Mutating an antibody Fv against a DUF1573 protein

The starting design was an antibody Fv set against strands and loops of a DUF1573 domain-containing protein from Sphingobacteriaceae. All structures described here, and every gain, loss or lack of change, were computed rather than measured.

Target, possibly one domain of the protein: MKNIILIITFFTILSQQFPTLEFDKKIYDFKKIKPNTTVTATFKLTNKSNKVPLIIYSVSTTCGCTTAKAPKIIKPSQSDFIIIKFDSRGYNGLINKDIVVITNTKNEYDKLTIKGNVSN

Starting Fv: VH: QVQLQQPGAELVRPGASVKLSCKASGYTSDIYFMNWFKQRPDQGLEWIGRIMNIIDMTHYNQKFKDKAILTVDRSSSTAYMQLSSLTSEDSAVYYCTRKDAGVNEITGMAYWGQGTSVTVSS VL: DVVMTQTPLSLPVSLGDQASISCRSSQTLDPILSAFFFHWYLQKPGQSPKLLIYKASNRASGVPDRFSGSGSGTDFTLKISRVEAEDLGVYFCSQDLISSATFGGGTKLEIK

Backbone model:
């Protein structure tokens, strides 16, 4: 009779656990943006892991027209926000700006986008 | 103003272990990776691995997973790399380099230690 | 595993020449993300590596404007418009993800 108690040992050598990150959205469309103003987009992040903290290593915008505010850590099962501000000075017409978010998730990175149309 | 301080040299015997240190000063971030690299004479840089300071999260180059153990002492701002079962192939300069978390931080490894020269000889 | 292939391995120049160094990554990423993770370093004799260009095209602090980087996808180029004596050394390209970091084999910039 073989003992099945040893099956548990096959799964104890997991070297690393990753948190799961959920965004409420990855694209924010301002639609119409007035010239010479600052508009704000908010992205909600939820750490779906109940054990592993979510670490945000980097939030990078693609131009100086866009600034970001972000937490460095989101505790297990908690939510927080990335806040993106866009300055429309010097813009006319359609805009599309990417934000790269680097984390300790298995995928390592996510892309967020803001878009809109700067018009009178 | 940021600095990574490493001992200049370590002389060790074959089969022994050595624990290399990398002490950080002048940093303002409390969340970072410490990376370690090996460079033999006239050769390129080999990434050994990296360790995050606030959780048990370590990544190793597969080549070094049975050679190196990375640790961090947060109270002294010091990272360590232990190399085991030393042979002449482990004689090299070992660098530490630190990458901090942040918004629009410089990506890439902006700050390097001066390196520790490890010599394995009988 | 990511492989970074640099060409040429050795680049002899006269002072004042233009210089061009190429790097190819075996990793396929979205072009924006590939550039985001791509960097250039200079290692002078007896010194630690020093960050030169980050995110493919951004000069690090104190790097002269005669250095420029370009590229996306898998192919990247470093150019020096007029080589000076302080530019001599070994240049490395790198792609640096969270789970791994890979450096190219290096290009030695040296006087003819």
């Amino acid at each position: 009779m073989k003992n099945i108690i040893l099956i548990i040992t096959f799964f104890t050598i997991l070297s690393q656990q990753f948190p799961t990150l959920e965004f409420d959205k990855k694209i924010y469309d301002f639609k119409k943006i007035k010239p010479n103003t600052t508009v704000t987009a908010t992205f909600k992040l939820t750490n779906k892991s109940n054990k592993v903290p979510l670490i945000i290593y980097s939030v990078s915008t693609t131009c100086g027209c866009t600034t970001a505010k972000a937490p460095k850590i989101i505790k297990p099962s908690q939510s927080d926000f990335i806040i993106i501000k866009f300055d429309s000075r010097g813009y006319n017409g359609l805009i599309n700006k990417d934000i790269v978010v680097i984390t300790n998730t298995k995928n390592e990175y996510d892309k967020l986008t803001i878009k809109g149309n700067v018009s009178n | 103003q940021v600095q990574l301080q490493q001992p200049g040299a370590e002389l060790v015997r074959p089969g022994a272990s050595v624990k290399l240190s990398c002490k950080a000063s002048g940093y303002t971030s409390d969340i970072y990776f410490m990376n370690w690299f090996k460079q033999r004479p006239d050769q390129g840089l080999e990434w050994i691995g990296r360790i995050m300071n606030i959780i048990d999260m370590t990544h190793y180059n597969q080549k070094f997973k049975d050679k190196a153990i990375l640790t961090v002492d947060r109270s002294s701002s010091t990272a360590y790399m232990q190399l085991s079962s030393l042979t002449s192939e482990d004689s090299a300069v070992y660098y530490c380099t630190r990458k901090d978390a942040g918004v629009n931080e410089i990506t890439g490894m902006a700050y390097w230690g001066q390196g520790t020269s490890v010599t394995v000889s009988s | 595993d990511v492989v970074m292939t640099q060409t040429p391995l050795s680049l002899p120049v006269s002072l004042g020449d233009q210089a061009s160094i190429s790097c190819r990554s075996s990793q396929t990423l979205d072009p924006i993300l590939s550039a985001f993770f791509f960097h250039w370093y200079l290692q002078k004799p007896g010194q630690s590596p020093k960050l030169l260009i980050y995110k493919a095209s951004n000069r690090a602090s104190g790097v002269p404007d005669r250095f420029s980087g370009s590229g996306s996808g898998t192919d990247f180029t470093l150019k020096i418009s007029r080589v000076e004596a302080e530019d001599l050394g070994v240049y490395f390209c790198s792609q640096d993800l969270i789970s791994s970091a890979t450096f190219g084999g290096g290009t030695k910039l040296e006087i003819k």

Numbering is sequential along each chain and follows no antibody scheme. Heavy CDR3 ran alongside target Y57 to T61, forming backbone hydrogen bonds, while the other heavy loops lay around target I55, Y57 and K72. The light chain covered target V100, I102 and Y109, with polar contacts to target S60, E108 and K111.

The first candidate, light F36→D, replaced a ring that rested against target S60 and V100. It was a poorer predicted binder than the start and could not be placed reliably. A carboxylate is costly to strip of water and probably suited the surface around target V100 badly.

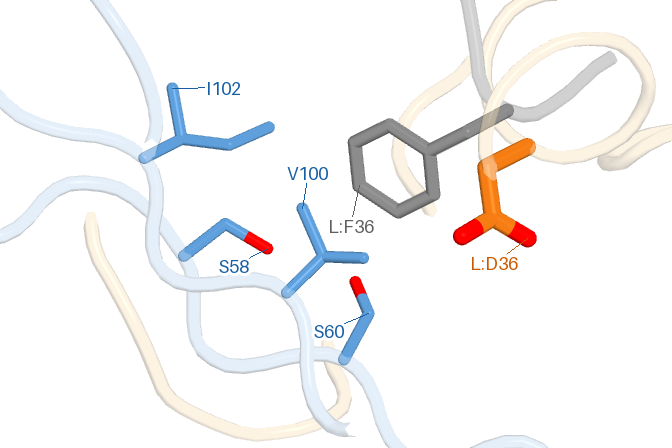
Light F36→D beside target S58, S60, V100 and I102, with the old side chain gray, the new one orange and target residues blue. Each close-up shows one of several predicted models, with close polar atoms joined by dashes; only those that persist from model to model count as bonds in the text.

Heavy D56→G + light L33→M changed an aspartate with no lasting target contact and a leucine lying on target V100 and Y109. The pair gave a predicted gain and became the current lead. Methionine touched the same residues and glycine gained no partner, so the contacts did not explain the improvement.

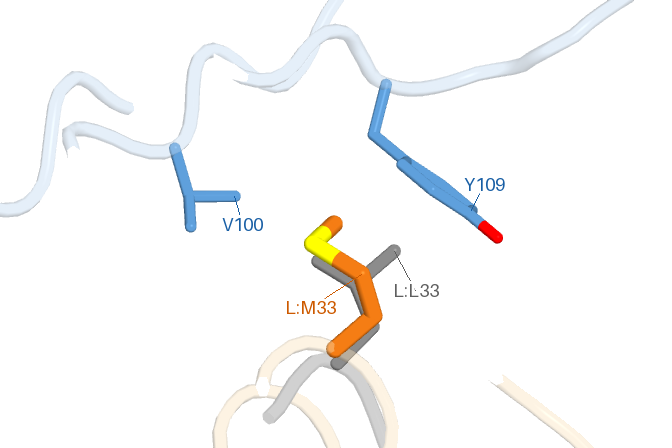
Light L33→M with target V100 and Y109.

Next came heavy S29→W + heavy F33→V + heavy G102→Y + light M33→Y. The serine had grazed target K72, the phenylalanine and the glycine backbone had engaged target Y57, and the methionine had covered target V100 and Y109. The predicted loss was large, and no dependable binding arrangement emerged. Tyrosine may have crowded the backbone pairing at heavy 102, though any of the mutations could have contributed.

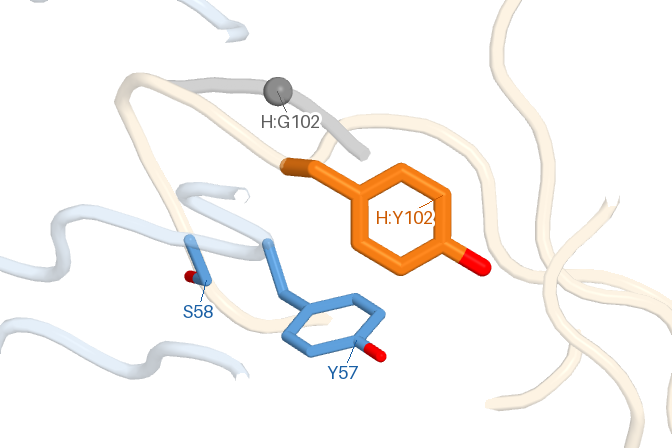
Heavy G102→Y with target Y57 and S58.

Heavy I55→R replaced a side chain that only brushed target P53 in the current lead. This was a poorer predicted binder. Arginine made glancing contacts with target P53, I55 and I73, and heavy V103 met target V59, but heavy N104 lost its hydrogen bond to target T61. A positive charge may have been unwelcome near target K72.

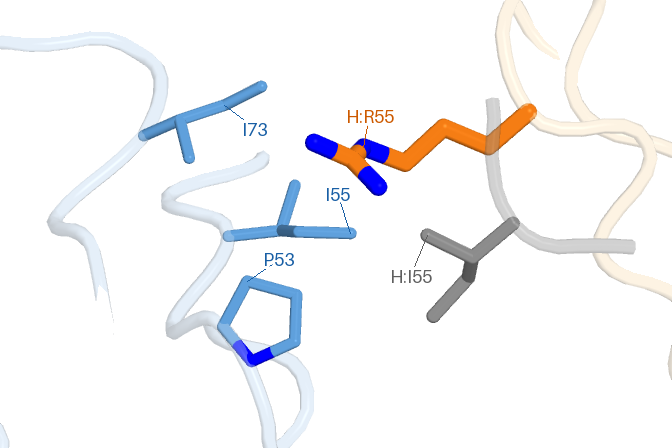
Heavy I55→R with target P53, I55 and I73.

In heavy V103→S + heavy N104→G, the valine had sat against target A68, and the asparagine had hydrogen-bonded to the backbones of target V59 and T61. The candidate was a far poorer predicted binder, with no trustworthy pose. Less nonpolar surface and more flexibility together probably loosened the loop from the target strand.

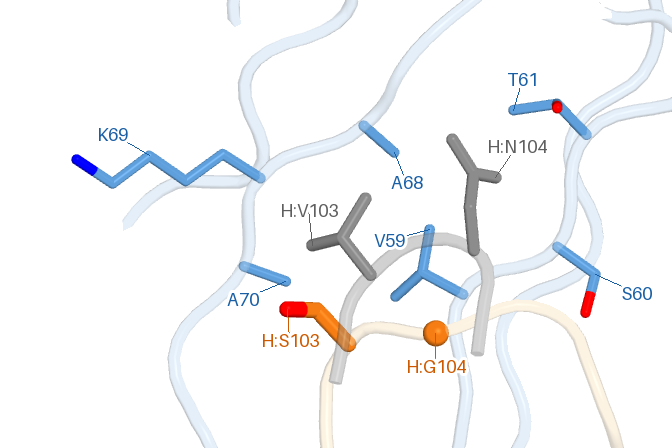
Heavy V103→S + heavy N104→G with target V59, S60, T61 and A68.

Heavy T107→Q + light I32→H + light F37→Y + light L97→V altered a ring packed against target I102 and Y109, along with fainter contacts: threonine to target S58, S60 and I102, isoleucine to target D98, and leucine to target E108. A large predicted loss followed, and the placement became uncertain. Added polar groups around target I102 were a possible cause, but no mutation could be singled out.

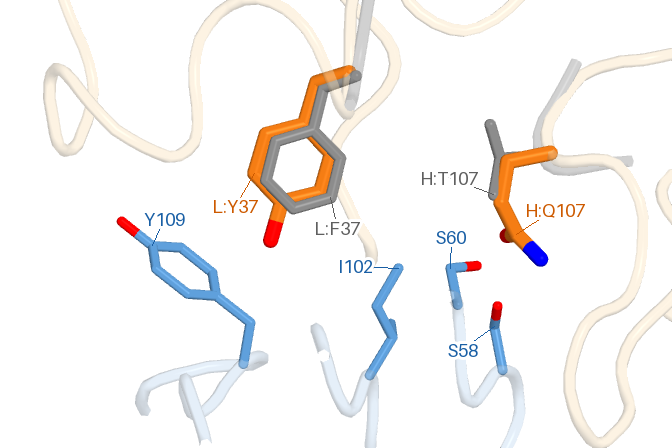
Heavy T107→Q + light F37→Y, laid onto the earlier pose, with target S58, S60, I102 and Y109.

Heavy N104→S + light L97→R changed the asparagine bonded to target V59 and T61 and the leucine skimming target E108. Predicted binding was about the same, and the current lead stayed. Serine kept the backbone pairing with target V59 and bonded to target S60, arginine formed a salt bridge with target E108, and light D30 bonded to target Y109. The pairing apparently did not require asparagine, and the new contacts brought no net benefit.

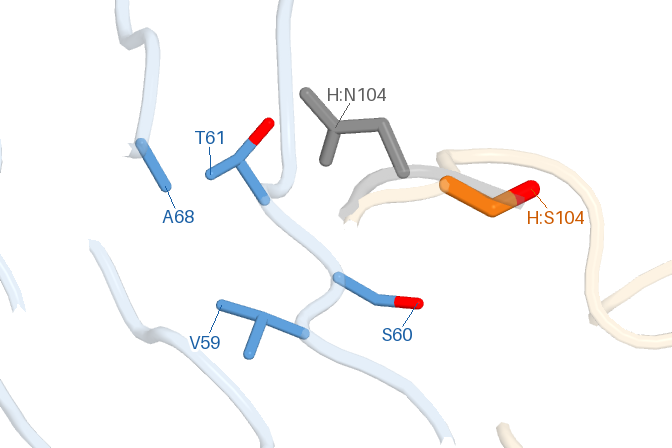
Heavy N104→S with target V59, S60, T61 and A68.

Another candidate combined heavy D100→N + heavy G102→A + light F36→T + light S99→E. The aspartate had brushed target Y57 and the glycine had paired with its backbone, while the phenylalanine lay on target S60 and V100 and the serine bonded to target E108. It was a much poorer predicted binder, without a reliable pose. Plausible contributors included repulsion between the new glutamate and target E108, loss of the ring, and crowding at heavy 102.

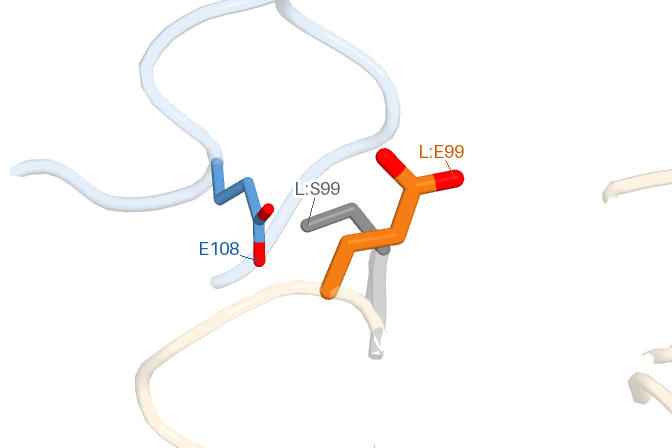
Light S99→E, laid onto the earlier pose, with target E108.

Heavy F33→N + heavy D100→E concerned target Y57, which the phenylalanine pressed against and the aspartate just reached. The result was a predicted loss. Asparagine still met that tyrosine, whereas glutamate held no consistent contact. A small amide may have been a weak substitute for an aromatic ring, although its effect was not isolated.

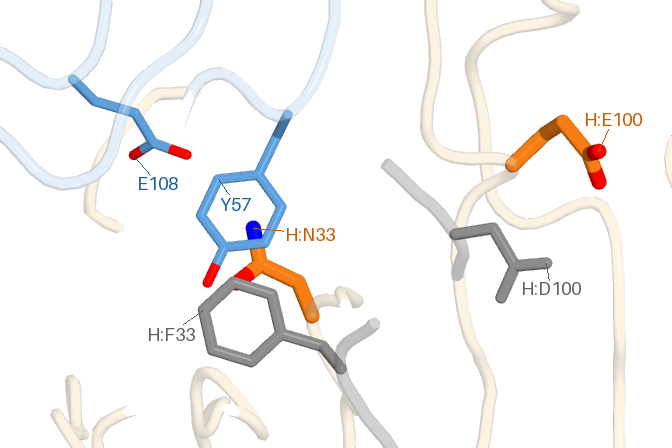
Heavy F33→N + heavy D100→E with target Y57 and E108.

Heavy H59→Y replaced a histidine that had no regular partner on the target. This better predicted binder became the current lead. Tyrosine lightly touched target F18, Y57 and N104, while heavy I54 settled on target I55 and heavy M57 on target F18. Heavy N104 exchanged its bond to target T61 for one to target S60. The larger ring probably helped seat heavy CDR2.

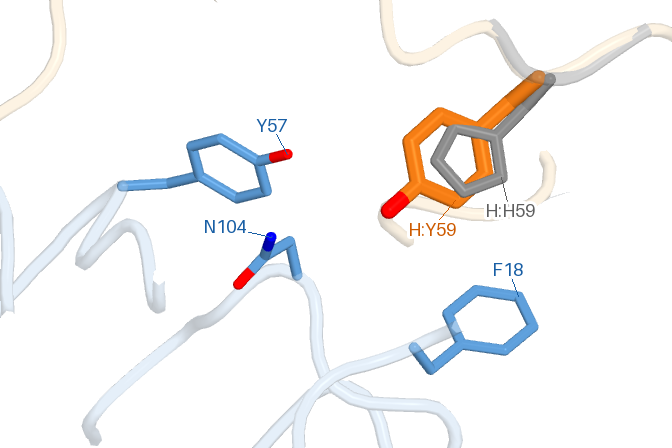
Heavy H59→Y, with the old binder laid onto the new pose, beside target F18, Y57 and N104.

Heavy S29→T + light D30→Q changed a serine now hydrogen-bonded to target K72 and an aspartate loosely touching target K111. The candidate was a poorer predicted binder. Neither replacement kept its contact, and although heavy D30 formed a salt bridge with target K72, the packing recently gained by heavy I54 and M57 disappeared. Removing a negative charge near target K111 may have contributed.

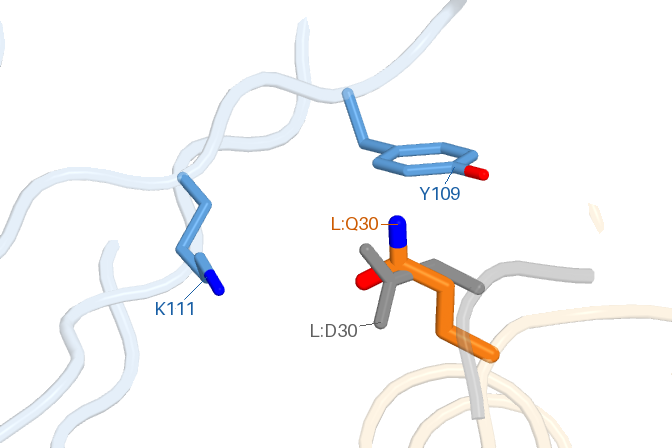
Light D30→Q with target Y109 and K111.

Heavy G56→D + light I98→V restored aspartate at a position lacking stable contacts and shortened a side chain lying against target Y57, I102 and E108. The predicted effect was neutral, and the pair was not kept. Valine no longer reached target I102 but retained the other contacts, including the backbone bond to target E108, suggesting that the extra carbon was dispensable.

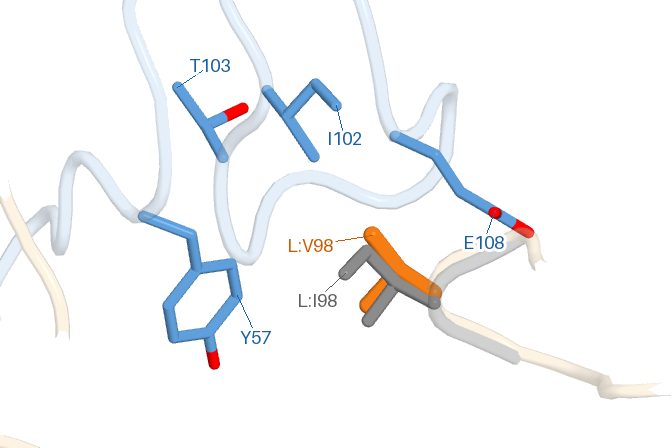
Light I98→V with target Y57, I102, T103 and E108.

Heavy Y59→H + light L97→P exchanged the tyrosine bordering target F18, Y57 and N104 and the leucine at the edge of target E108. A predicted loss resulted. Proline still grazed target E108, but histidine found no partner, and the contacts that had arrived with tyrosine vanished. This supported a role for heavy Y59, though proline may have carried its own cost.

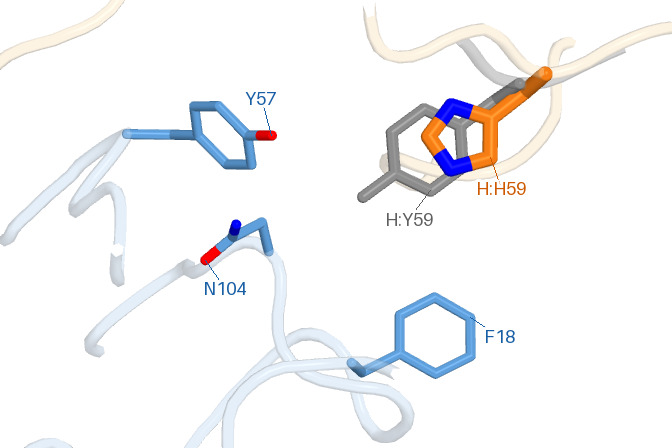
Heavy Y59→H with target F18, Y57 and N104.

In heavy I55→E + light M33→L, the isoleucine had rested on target P53 and the methionine on target V100 and Y109. This was a better predicted binder and became the current lead. Glutamate lay loosely by target P53 and I73, and leucine added target K111 to the methionine's contacts. Heavy R50 engaged target Y57 and heavy F33 reached target I55, while heavy I54 and M57 gave up their earlier packing. Either mutation could have driven the gain.

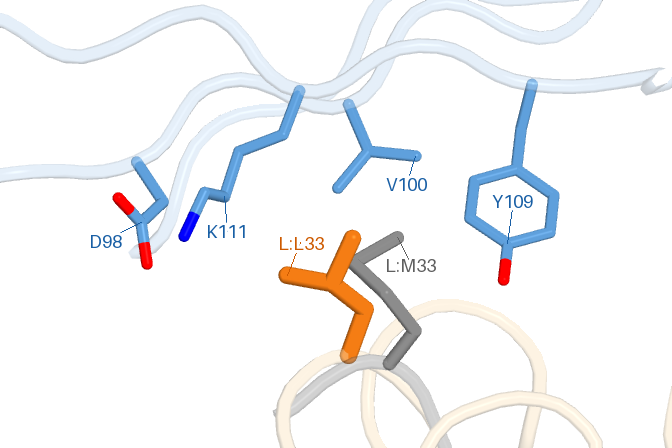
Light M33→L with target D98, V100, Y109 and K111.

Heavy M57→R + heavy A101→L + heavy E105→R + light I98→V followed. The methionine had touched target I55, the alanine target K72, and the isoleucine target Y57, T103 and N104, while the glutamate had no persistent contact. The combination gave a predicted gain and was adopted. In a shifted pose, heavy R57 hydrogen-bonded to target Q16 and the Q17 backbone and lay against target F18. Heavy L101, M52 and E55 and light V98 all met target Y57, heavy R105 remained free, and heavy CDR1 lost some contacts. Enclosing target Y57 and reaching target Q16 probably outweighed those losses, with the credit belonging to the set.

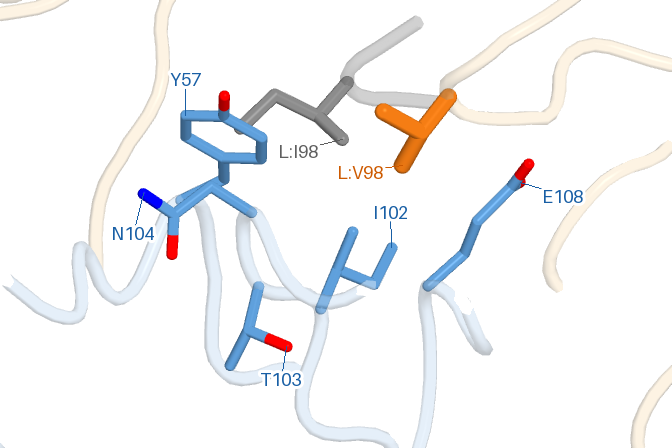
Light I98→V with target Y57, I102, T103, N104 and E108.

That candidate was the best overall, a far better predicted binder than the start, with a confidently modelled interface. It carried heavy I55→E + D56→G + M57→R + H59→Y + A101→L + E105→R and light I98→V, with light 33 back at leucine.

Final Fv: VH: QVQLQQPGAELVRPGASVKLSCKASGYTSDIYFMNWFKQRPDQGLEWIGRIMNIEGRTYYNQKFKDKAILTVDRSSSTAYMQLSSLTSEDSAVYYCTRKDLGVNRITGMAYWGQGTSVTVSS VL: DVVMTQTPLSLPVSLGDQASISCRSSQTLDPILSAFFFHWYLQKPGQSPKLLIYKASNRASGVPDRFSGSGSGTDFTLKISRVEAEDLGVYFCSQDLVSSATFGGGTKLEIK

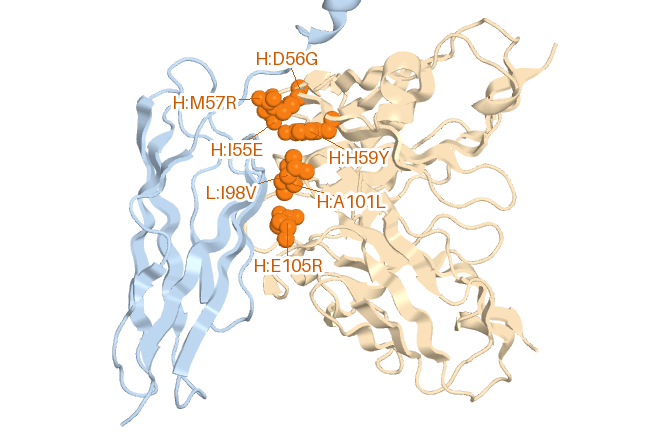
The final complex, with the target pale blue, the binder pale orange and side chains that differ from the start as orange spheres.

For this target, the predictions favored backbone pairing between heavy CDR3 and the target strand at Y57 to V59, using glycine at heavy 102, valine at heavy 103 and asparagine or perhaps serine at heavy 104. They favored aromatic and nonpolar side chains around target Y57, supplied by heavy F33, M52, Y59 and L101 and by valine or isoleucine at light 98, with heavy E55 and R57 adding hydrogen bonds. Among the adopted mutations, only heavy H59→Y showed its benefit alone.

On the light side, the predictions favored hydrophobic L33, F36 and F37 over target V100, I102 and Y109, an acid at light 30 facing target K111, and a small hydrogen-bond donor at light 99 facing target E108. They disfavored aspartate at light 36 and arginine at heavy 55. Less directly, the combined mutations argued against enlarging heavy G102, stripping heavy CDR3 of its packing, removing interface rings or placing an acid beside target E108.